# Substitutions in a nanobody directed at catabolite repression HPr

The nanobody covers a mostly helical face of catabolite repression HPr from Eubacteriales, where nonpolar side chains lie among serine and glutamine residues, bordered by loops and the C-terminal tail. All structures and binding outcomes here are computed rather than measured.

Target: MISREMEIKIPSGLDPSTIALFIQIASQYDSSVYVEVKNKKVNAKSIMGMMTLGVPAGGKINVIAKGDDETKAIEHIGKYLNNDLAH

Starting nanobody: QVQLVESGGGVVQAGGSLRLSCAASGSLSGYNVLAWYRQAPGNVRRLVAAIITSYNSLNYEDSVRGRFTISRDNAENTVSLQMNSLKPEDTAIYYCNVVKVDLGRLSSDESWGQGTQVTVSS

Folding the sequences together gives this model.
């Protein structure tokens, strides 16, 4: 299990479009993935849960992955939220 | 919900190029993510490239960065994937995917094409 704090460096924060791609990325992995903000913990593969977060740019979230591919999941999500993927 | 039809797949030699096209049956206006996935034999379907439409932000899998370019044609309601410097490991069925988020229903609607085969011979 890997738990990692990540800053949202995507200019829009976790808006609907950013959440949609987040879910698609997380869903590529067999590992369970959760996002925790303050006292909310939601399934990163669920649109219903992820839409409740409302985290702005510069906000911080805790990402939790558990499974055989947990390292790849955390790294991919980290690159996405750090805005490191090609434009 | 739109229907998607992919085209442009085929057999190509390593180092070659292909351009995939995904035609939508209606407007892609209001869709949040336009994407290409691929599924290699014996593997799960994986994201290759995506456009976040609200910011025209492009996202690529590490193994294709610099070789593949995702684009959209606003007038033609198409999403394309230009694939250059193809390698045998790019052999897969490529799928077009579009996602629309519905804030009022707290849900998403997505559509998938049937896929197009890309085979890269060494």
């Amino acid at each position: 299990m890997i738990s990692r704090e990540m800053e949202i460096k995507i200019p829009s924060g976790l808006d609907p479009s950013t959440i949609a791609l987040f879910i698609q990325i997380a869903s590529q992995y067999d590992s369970s993935v959760y996002v925790e903000v303050k006292n909310k913990k939601v399934n990163a593969k669920s649109i219903m849960g992820m839409m409740t977060l409302g985290v702005p740019a510069g906000g911080k979230i805790n990402v939790i992955a558990k499974g055989d591919d947990e390292t790849k999941a955390i790294e991919h999500i980290g690159k996405y939220l750090n805005n490191d993927l090609a434009h | 919900q739109v229907q998607l039809v992919e085209s442009g797949g085929g057999v190509v030699q390593a180092g070659g190029s292909l351009r995939l096209s995904c035609a939508a049956s209606g407007s892609l206006s209001g869709y949040n993510v336009l994407a290409w996935y691929r599924q290699a034999p014996g593997n799960v379907r994986r994201l290759v490239a995506a456009i976040i439409t609200s910011y025209n932000s492009l996202n690529y899998e590490d193994s294709v960065r610099g070789r593949f370019t995702i684009s959209r044609d606003n007038a033609e309601n198409t999403v394309s994937l230009q694939m250059n410097s193809l390698k045998p490991e790019d052999t897969a069925i490529y799928y077009c995917n579009v996602v629309k988020v519905d804030l009022g229903r707290l849900s998403s609607d997505e559509s998938w094409g049937q896929g197009t085969q890309v085979t890269v011979s060494s």

Numbering is sequential along each chain and follows no antibody scheme. Every change is in the nanobody, and each mutant is compared with the parent sequence, the best design up to that point.

## Mutant 1: p.Leu58Thr + p.Asn97Arg

Leu58 in CDR2 grazes the target's tail, Leu85 to His87, while Asn97 in CDR3 hydrogen-bonds to target Gln24. The mutant scores below the parent sequence and has no reliable pose. Arginine may be too long to replace asparagine, although either change could be responsible.

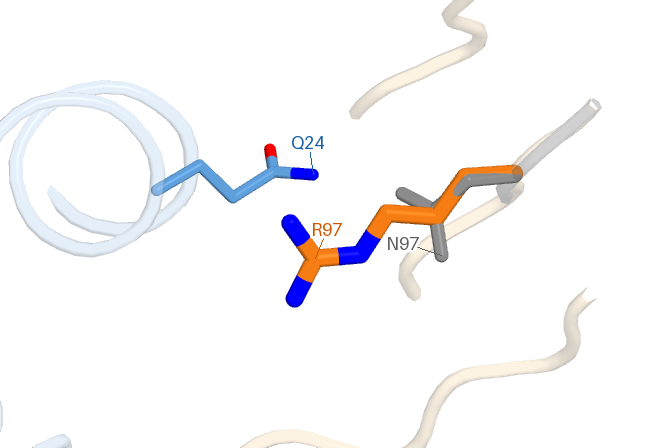
p.Asn97Arg overlaid on the parent pose near Gln24, with the old side chain gray, the new orange and target residues blue. Each close-up shows one of several predicted models, with close polar atoms joined by dashes; the text goes by what most predictions agree on, which may be fewer bonds.

## Mutant 2: p.Tyr55Phe + p.Ser108Asp

Tyr55 in CDR2 rests on target Ser12 and hydrogen-bonds to Asp15; Ser108 in CDR3 brushes target Ile47. The pair is predicted to weaken binding, leaving the placement uncertain. Losing a hydroxyl and putting a charge beside isoleucine are both plausible costs.

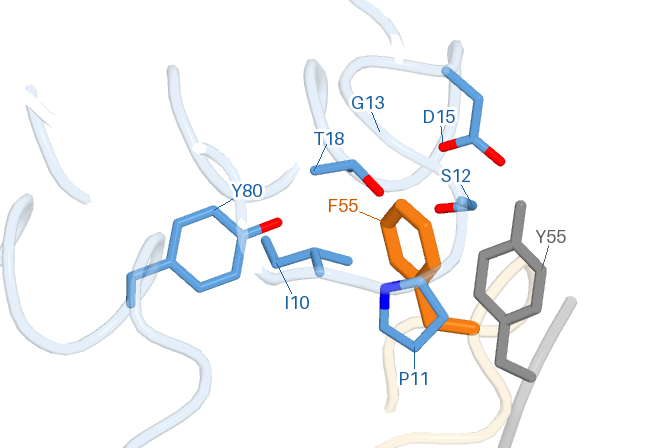
p.Tyr55Phe overlaid on the parent pose near target Ser12 and Asp15.

## Mutant 3: p.Ile52Val + p.Tyr55Asp

Ile52 in CDR2 lies against target Ser17, Leu21 and Tyr80, and Tyr55 meets Ser12 and Asp15. This mutant underperforms in silico, with no dependable pose. Valine offers less packing surface, and aspartate may repel Asp15.

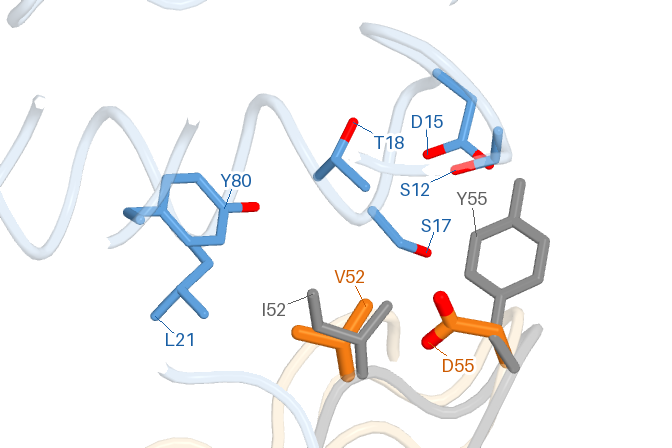
p.Ile52Val + p.Tyr55Asp near target Asp15, Ser17, Leu21 and Tyr80.

## Mutant 4: p.Tyr55Phe

Here the tyrosine facing target Ser12 and Asp15 is changed alone. It scores below the parent sequence, and the pose is again unresolved. Because phenylalanine keeps the ring, the result suggests that the hydroxyl matters, probably through its bond to Asp15.

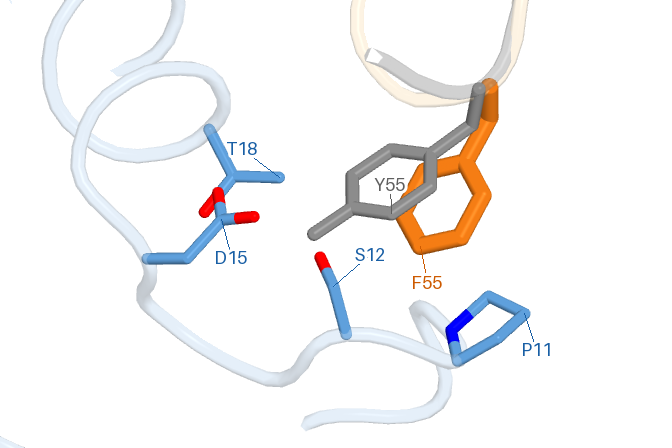
p.Tyr55Phe beside target Ser12 and Asp15.

## Mutant 5: p.Leu58Phe + p.Ser108Arg

Both original residues make only glancing contact, Leu58 with the target's tail and Ser108 with its Ile47. Together the changes are predicted to weaken binding, and no trustworthy complex emerges. Added bulk at either site, or charge near Ile47, could explain this.

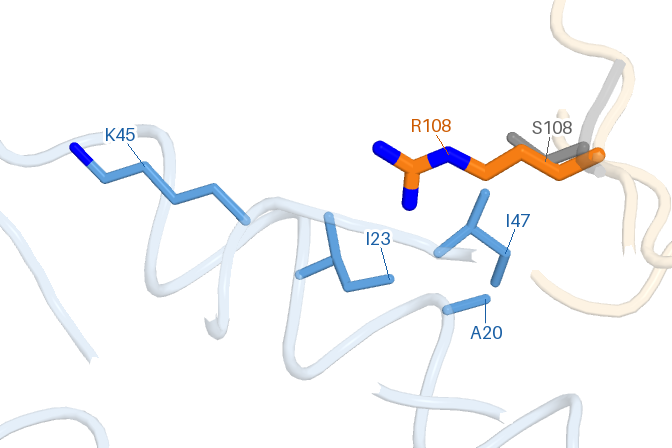
p.Ser108Arg overlaid on the parent pose near target Ala20, Ile23 and Ile47.

## Mutant 6: p.Ser107Tyr

Ser107 in CDR3 just reaches target Ile47. With tyrosine there, the nanobody underperforms in silico and lacks a firm placement. So slight an original contact does not explain the result.

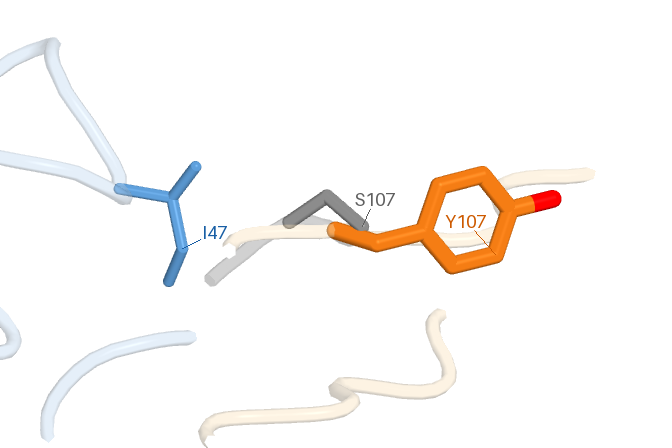
p.Ser107Tyr overlaid on the parent pose near target Ile47.

## Mutant 7: p.Val101Gln

Val101 in CDR3 sits against target Pro16, Ile47 and Met51. Glutamine is predicted to weaken binding, and its contacts cannot be assigned reliably. A polar amide would find few hydrogen-bond partners in this nonpolar cluster.

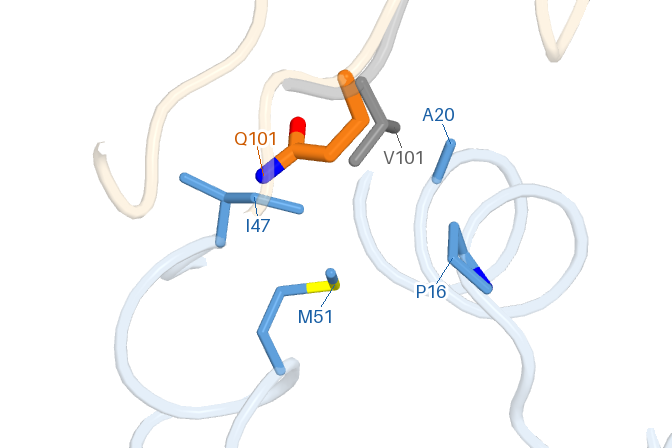
p.Val101Gln overlaid on the parent pose among target Pro16, Ile47 and Met51.

## Mutant 8: p.Tyr55Arg

Tyr55 combines packing on target Ser12 with a hydrogen bond to Asp15. The arginine mutant scores below the parent sequence, without a settled pose. Although arginine could pair with aspartate, the site seems to favor tyrosine's combination of ring and hydroxyl.

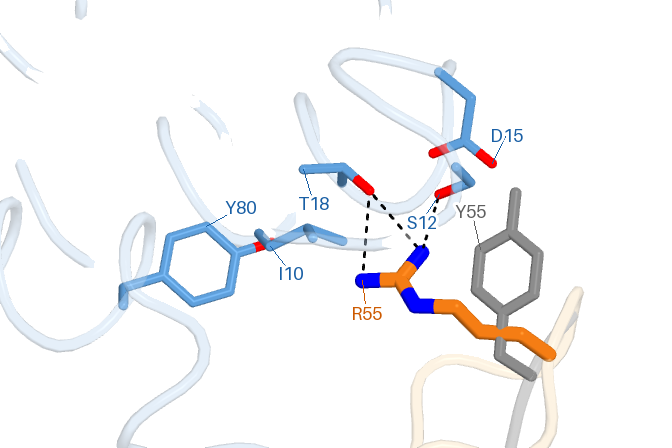
p.Tyr55Arg near target Ser12, Asp15 and Thr18.

## Mutant 9: p.Ile52Phe + p.Leu58Lys

Ile52 contacts target Ser17, Leu21 and Tyr80, while Leu58 skims the tail. The combination underperforms in silico and its pose is doubtful. Phenylalanine may crowd the space that isoleucine fills, but the lysine's effect cannot be separated.

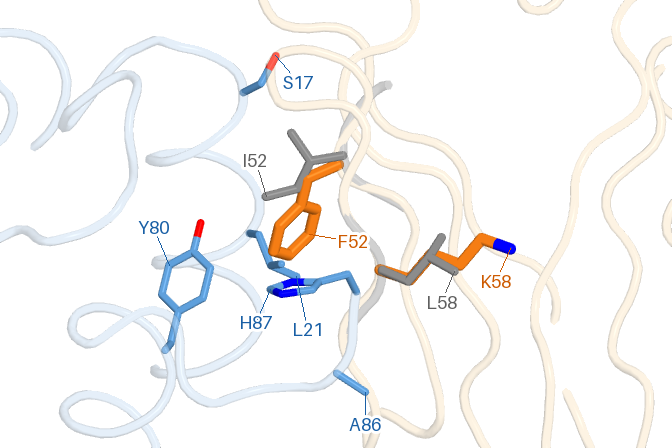
p.Ile52Phe + p.Leu58Lys overlaid on the parent pose near target Leu21, Tyr80 and His87.

## Mutant 10: p.Ala50Ile

The methyl group of Ala50 in CDR2 meets target Leu21. Enlarging it is predicted to weaken binding, with no credible placement. There may be too little room for a branched side chain.

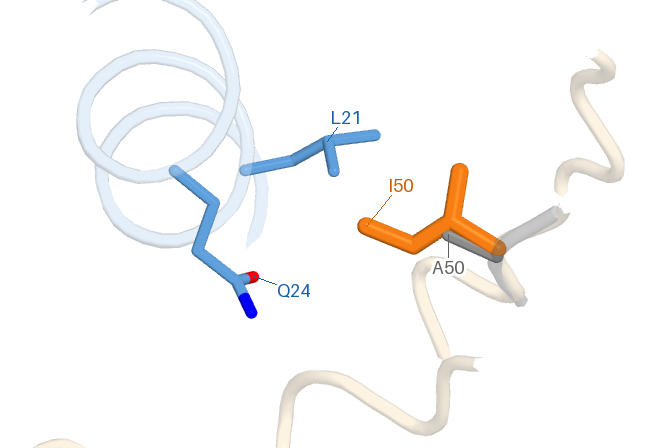
p.Ala50Ile overlaid on the parent pose near target Leu21 and Gln24.

## Mutant 11: p.Asn32Leu

Asn32 in CDR1 both packs against and hydrogen-bonds to target Ser17. Leucine scores below it and leaves the complex poorly defined. The two residues are similar in size, so the missing amide is the likely cause.

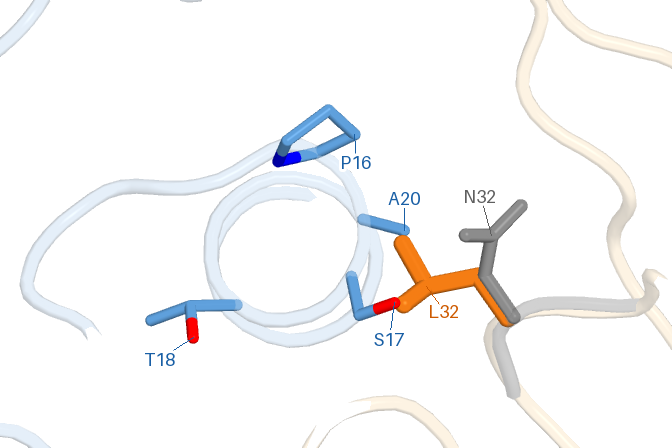
p.Asn32Leu overlaid on the parent pose near target Ser17.

## Mutant 12: p.Leu106Asn

Leu106 in CDR3 lightly touches target Ile47, Met48 and Met51. The mutant underperforms in silico, again without a reliable pose. Even loose contact with these greasy residues may favor a hydrocarbon side chain.

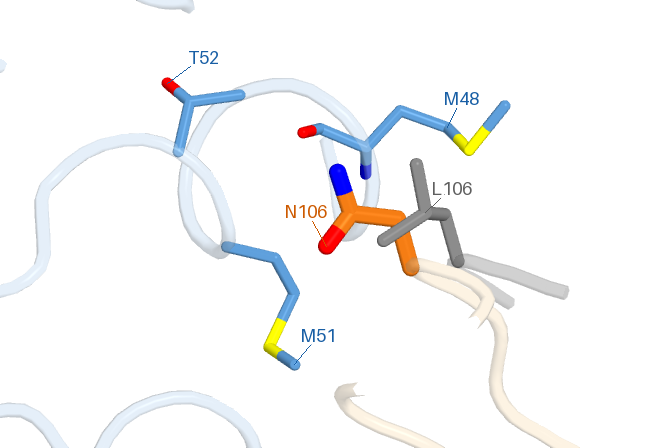
p.Leu106Asn overlaid on the parent pose near target Met48 and Met51.

## Mutant 13: p.Ala50Gly

This change removes the methyl group that rests on target Leu21. It is predicted to weaken binding, and the placement is uncertain. Glycine may leave a gap or loosen the backbone; with the isoleucine result, this suggests that alanine fits closely.

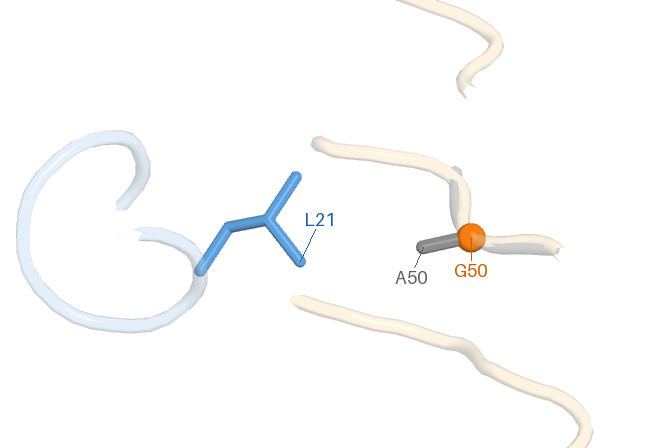
p.Ala50Gly overlaid on the parent pose near target Leu21.

## Mutant 14: p.Leu58Ser + p.Asn97Thr

Leu58 borders the target's tail, and Asn97 bonds to its Gln24. The pair scores below the parent sequence and yields no dependable complex. Threonine may not reach Gln24, though neither change is tested alone.

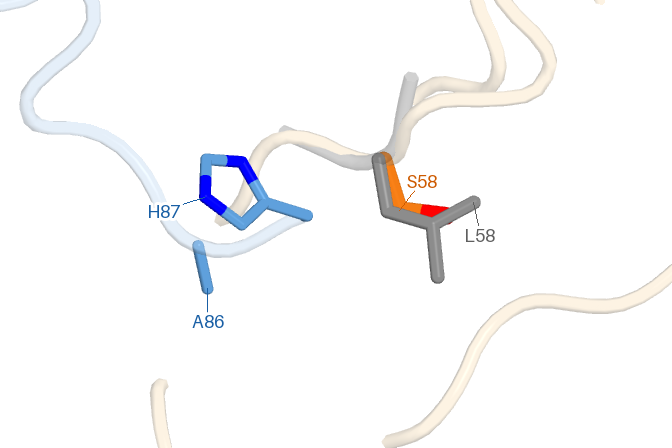
p.Leu58Ser overlaid on the parent pose near target Ala86 and His87.

## Mutant 15: p.Ser54Arg + p.Ser107Lys

Ser54 in CDR2 hydrogen-bonds to target Ser17, and Ser107 grazes Ile47. This mutant outperforms the parent sequence in silico by a wide margin and replaces it.

Arg54 gives up the hydrogen bond and only brushes target Asp15 and Ser17, while Lys107 stays marginal at Ile47. Elsewhere, nanobody Ile52 trades target Tyr80 for Thr18, Val99 packs on Gln24, and Tyr60 forms a backbone-to-backbone hydrogen bond with Leu85. Positive charge near Asp15 or a subtly shifted fit may help, but the gain cannot be assigned to either change.

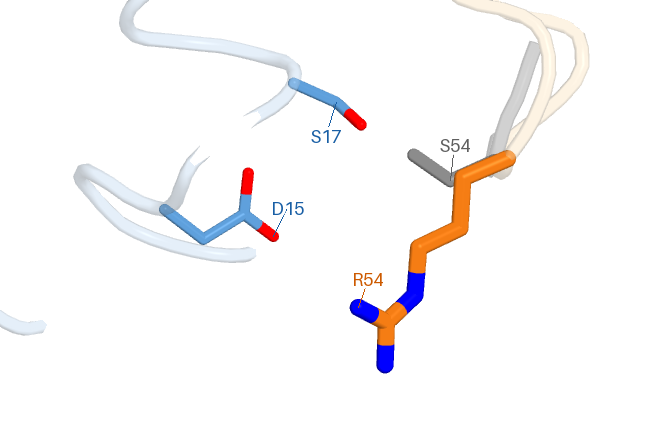
p.Ser54Arg beside target Asp15 and Ser17.

## Mutant 16: p.Ser108His

In the new parent sequence, Ser108 still makes scant contact with target Ile47. Histidine is predicted to weaken binding greatly. It only skims target Ile23 and Ile47, while nanobody Val101 gains packing on Pro16. A polar ring may suit the isoleucines poorly, but the contacts do not explain so large a drop.

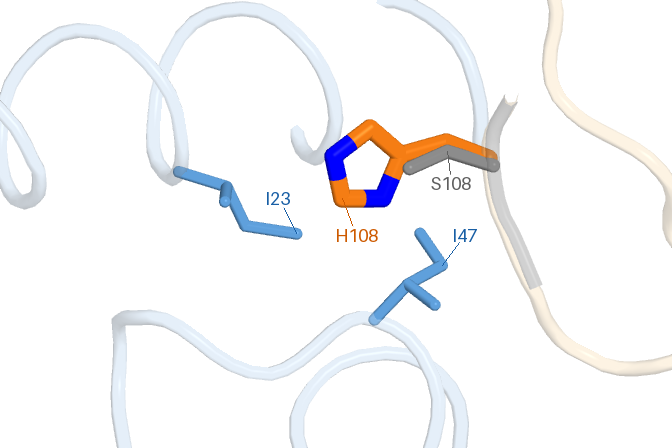
p.Ser108His beside target Ile23 and Ile47.

## Mutant 17: p.Arg54Leu + p.Asn97Asp

Arg54 lies loosely by target Asp15 and Ser17, and Asn97 bonds to Gln24. The mutant scores far below the parent sequence, with no reliable pose. Removing positive charge near Asp15 and losing asparagine's hydrogen-bond donor could each contribute.

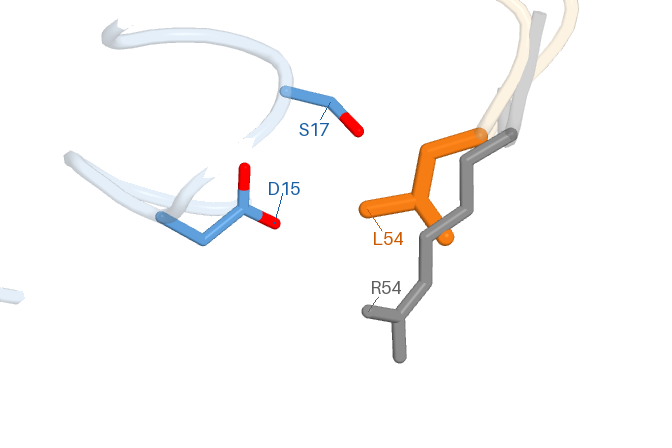
p.Arg54Leu overlaid on the parent pose near target Asp15 and Ser17.

## Mutant 18: p.Val99Thr + p.Lys100Arg

In CDR3, Val99 packs on target Gln24, whereas Lys100 has no persistent target contact. The pair is predicted to strengthen binding and becomes the parent sequence.

Thr99 hydrogen-bonds to Gln24, while nanobody Asn97 loses its own bond to that residue. Arg100 makes no steady contact either. Threonine adds a hydroxyl to a valine-like shape, which plausibly suits the glutamine amide, although an indirect effect of Arg100 remains possible.

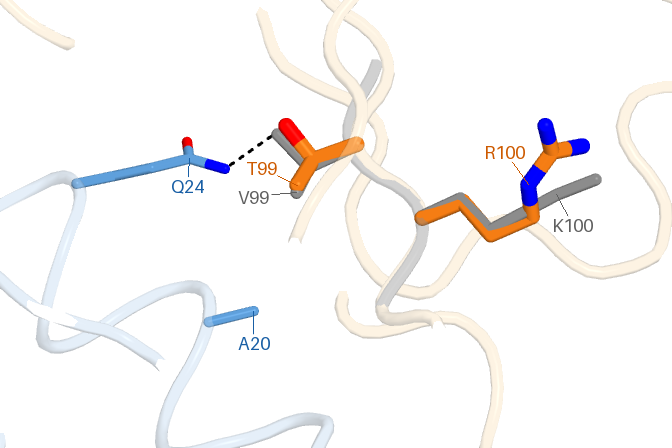
p.Val99Thr + p.Lys100Arg, with target Ala20 and Gln24.

## Mutant 19: p.Ser108Leu

Ser108 sits at the fringe of target Ile47. The leucine mutant outperforms the parent sequence in silico and is kept.

Leu108 packs on target Ala20, Ile23 and Ile47. Nanobody Asn97 recovers its bond to Gln24, Thr99 adds packing there, and Val101 gains contact with Pro16 as Leu103 loses it. An aliphatic side chain probably covers this nonpolar patch better than small serine or polar histidine.

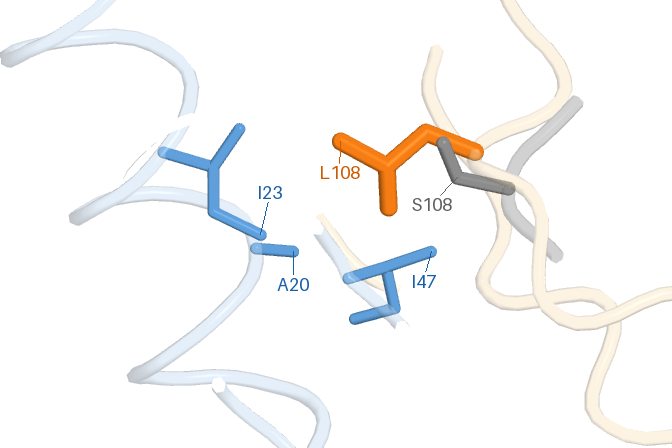
p.Ser108Leu beside target Ala20, Ile23 and Ile47.

## The resulting design

Mutant 19 is the best design overall, carrying p.Ser54Arg + p.Val99Thr + p.Lys100Arg + p.Ser107Lys + p.Ser108Leu. It scores far above the starting nanobody, and its interface is predicted with confidence.

Final nanobody: QVQLVESGGGVVQAGGSLRLSCAASGSLSGYNVLAWYRQAPGNVRRLVAAIITRYNSLNYEDSVRGRFTISRDNAENTVSLQMNSLKPEDTAIYYCNVTRVDLGRLKLDESWGQGTQVTVSS

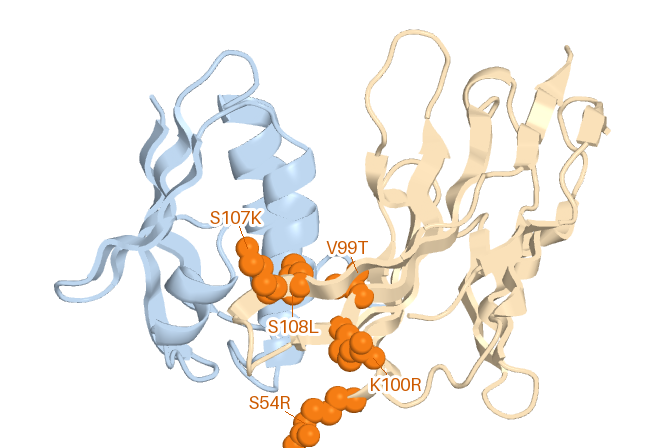
The final complex, with the target pale blue, the nanobody pale orange and side chains that differ from the start as orange spheres.

## What the predictions favor

On the target's nonpolar surface, the predictions favor aliphatic nanobody residues: Val101 against Pro16 and Ile47, Leu106 against Met48, and Leu108 against Ala20, Ile23 and Ile47. Target Leu21 is covered by Val33, Ala50, Ile52 and Asn59, with alanine preferred at position 50.

Polar target residues call for hydrogen-bonding partners: Tyr55 for Asp15, Asn32 for Ser17, and Tyr37, Asn97 and Thr99 for Gln24. The nanobody framework also takes part, with Arg46 and Leu47 bonding to target Gln28, Asp62 forming a salt bridge with Lys79, and Tyr60 and Arg65 holding the tail. Arg54 and Lys107 are favored as a pair, for reasons that remain unclear.

The predictions argue against replacing Tyr55 or Asn32, resizing Ala50, placing polar amides at positions 101 or 106, and introducing tyrosine at 107 or histidine at 108.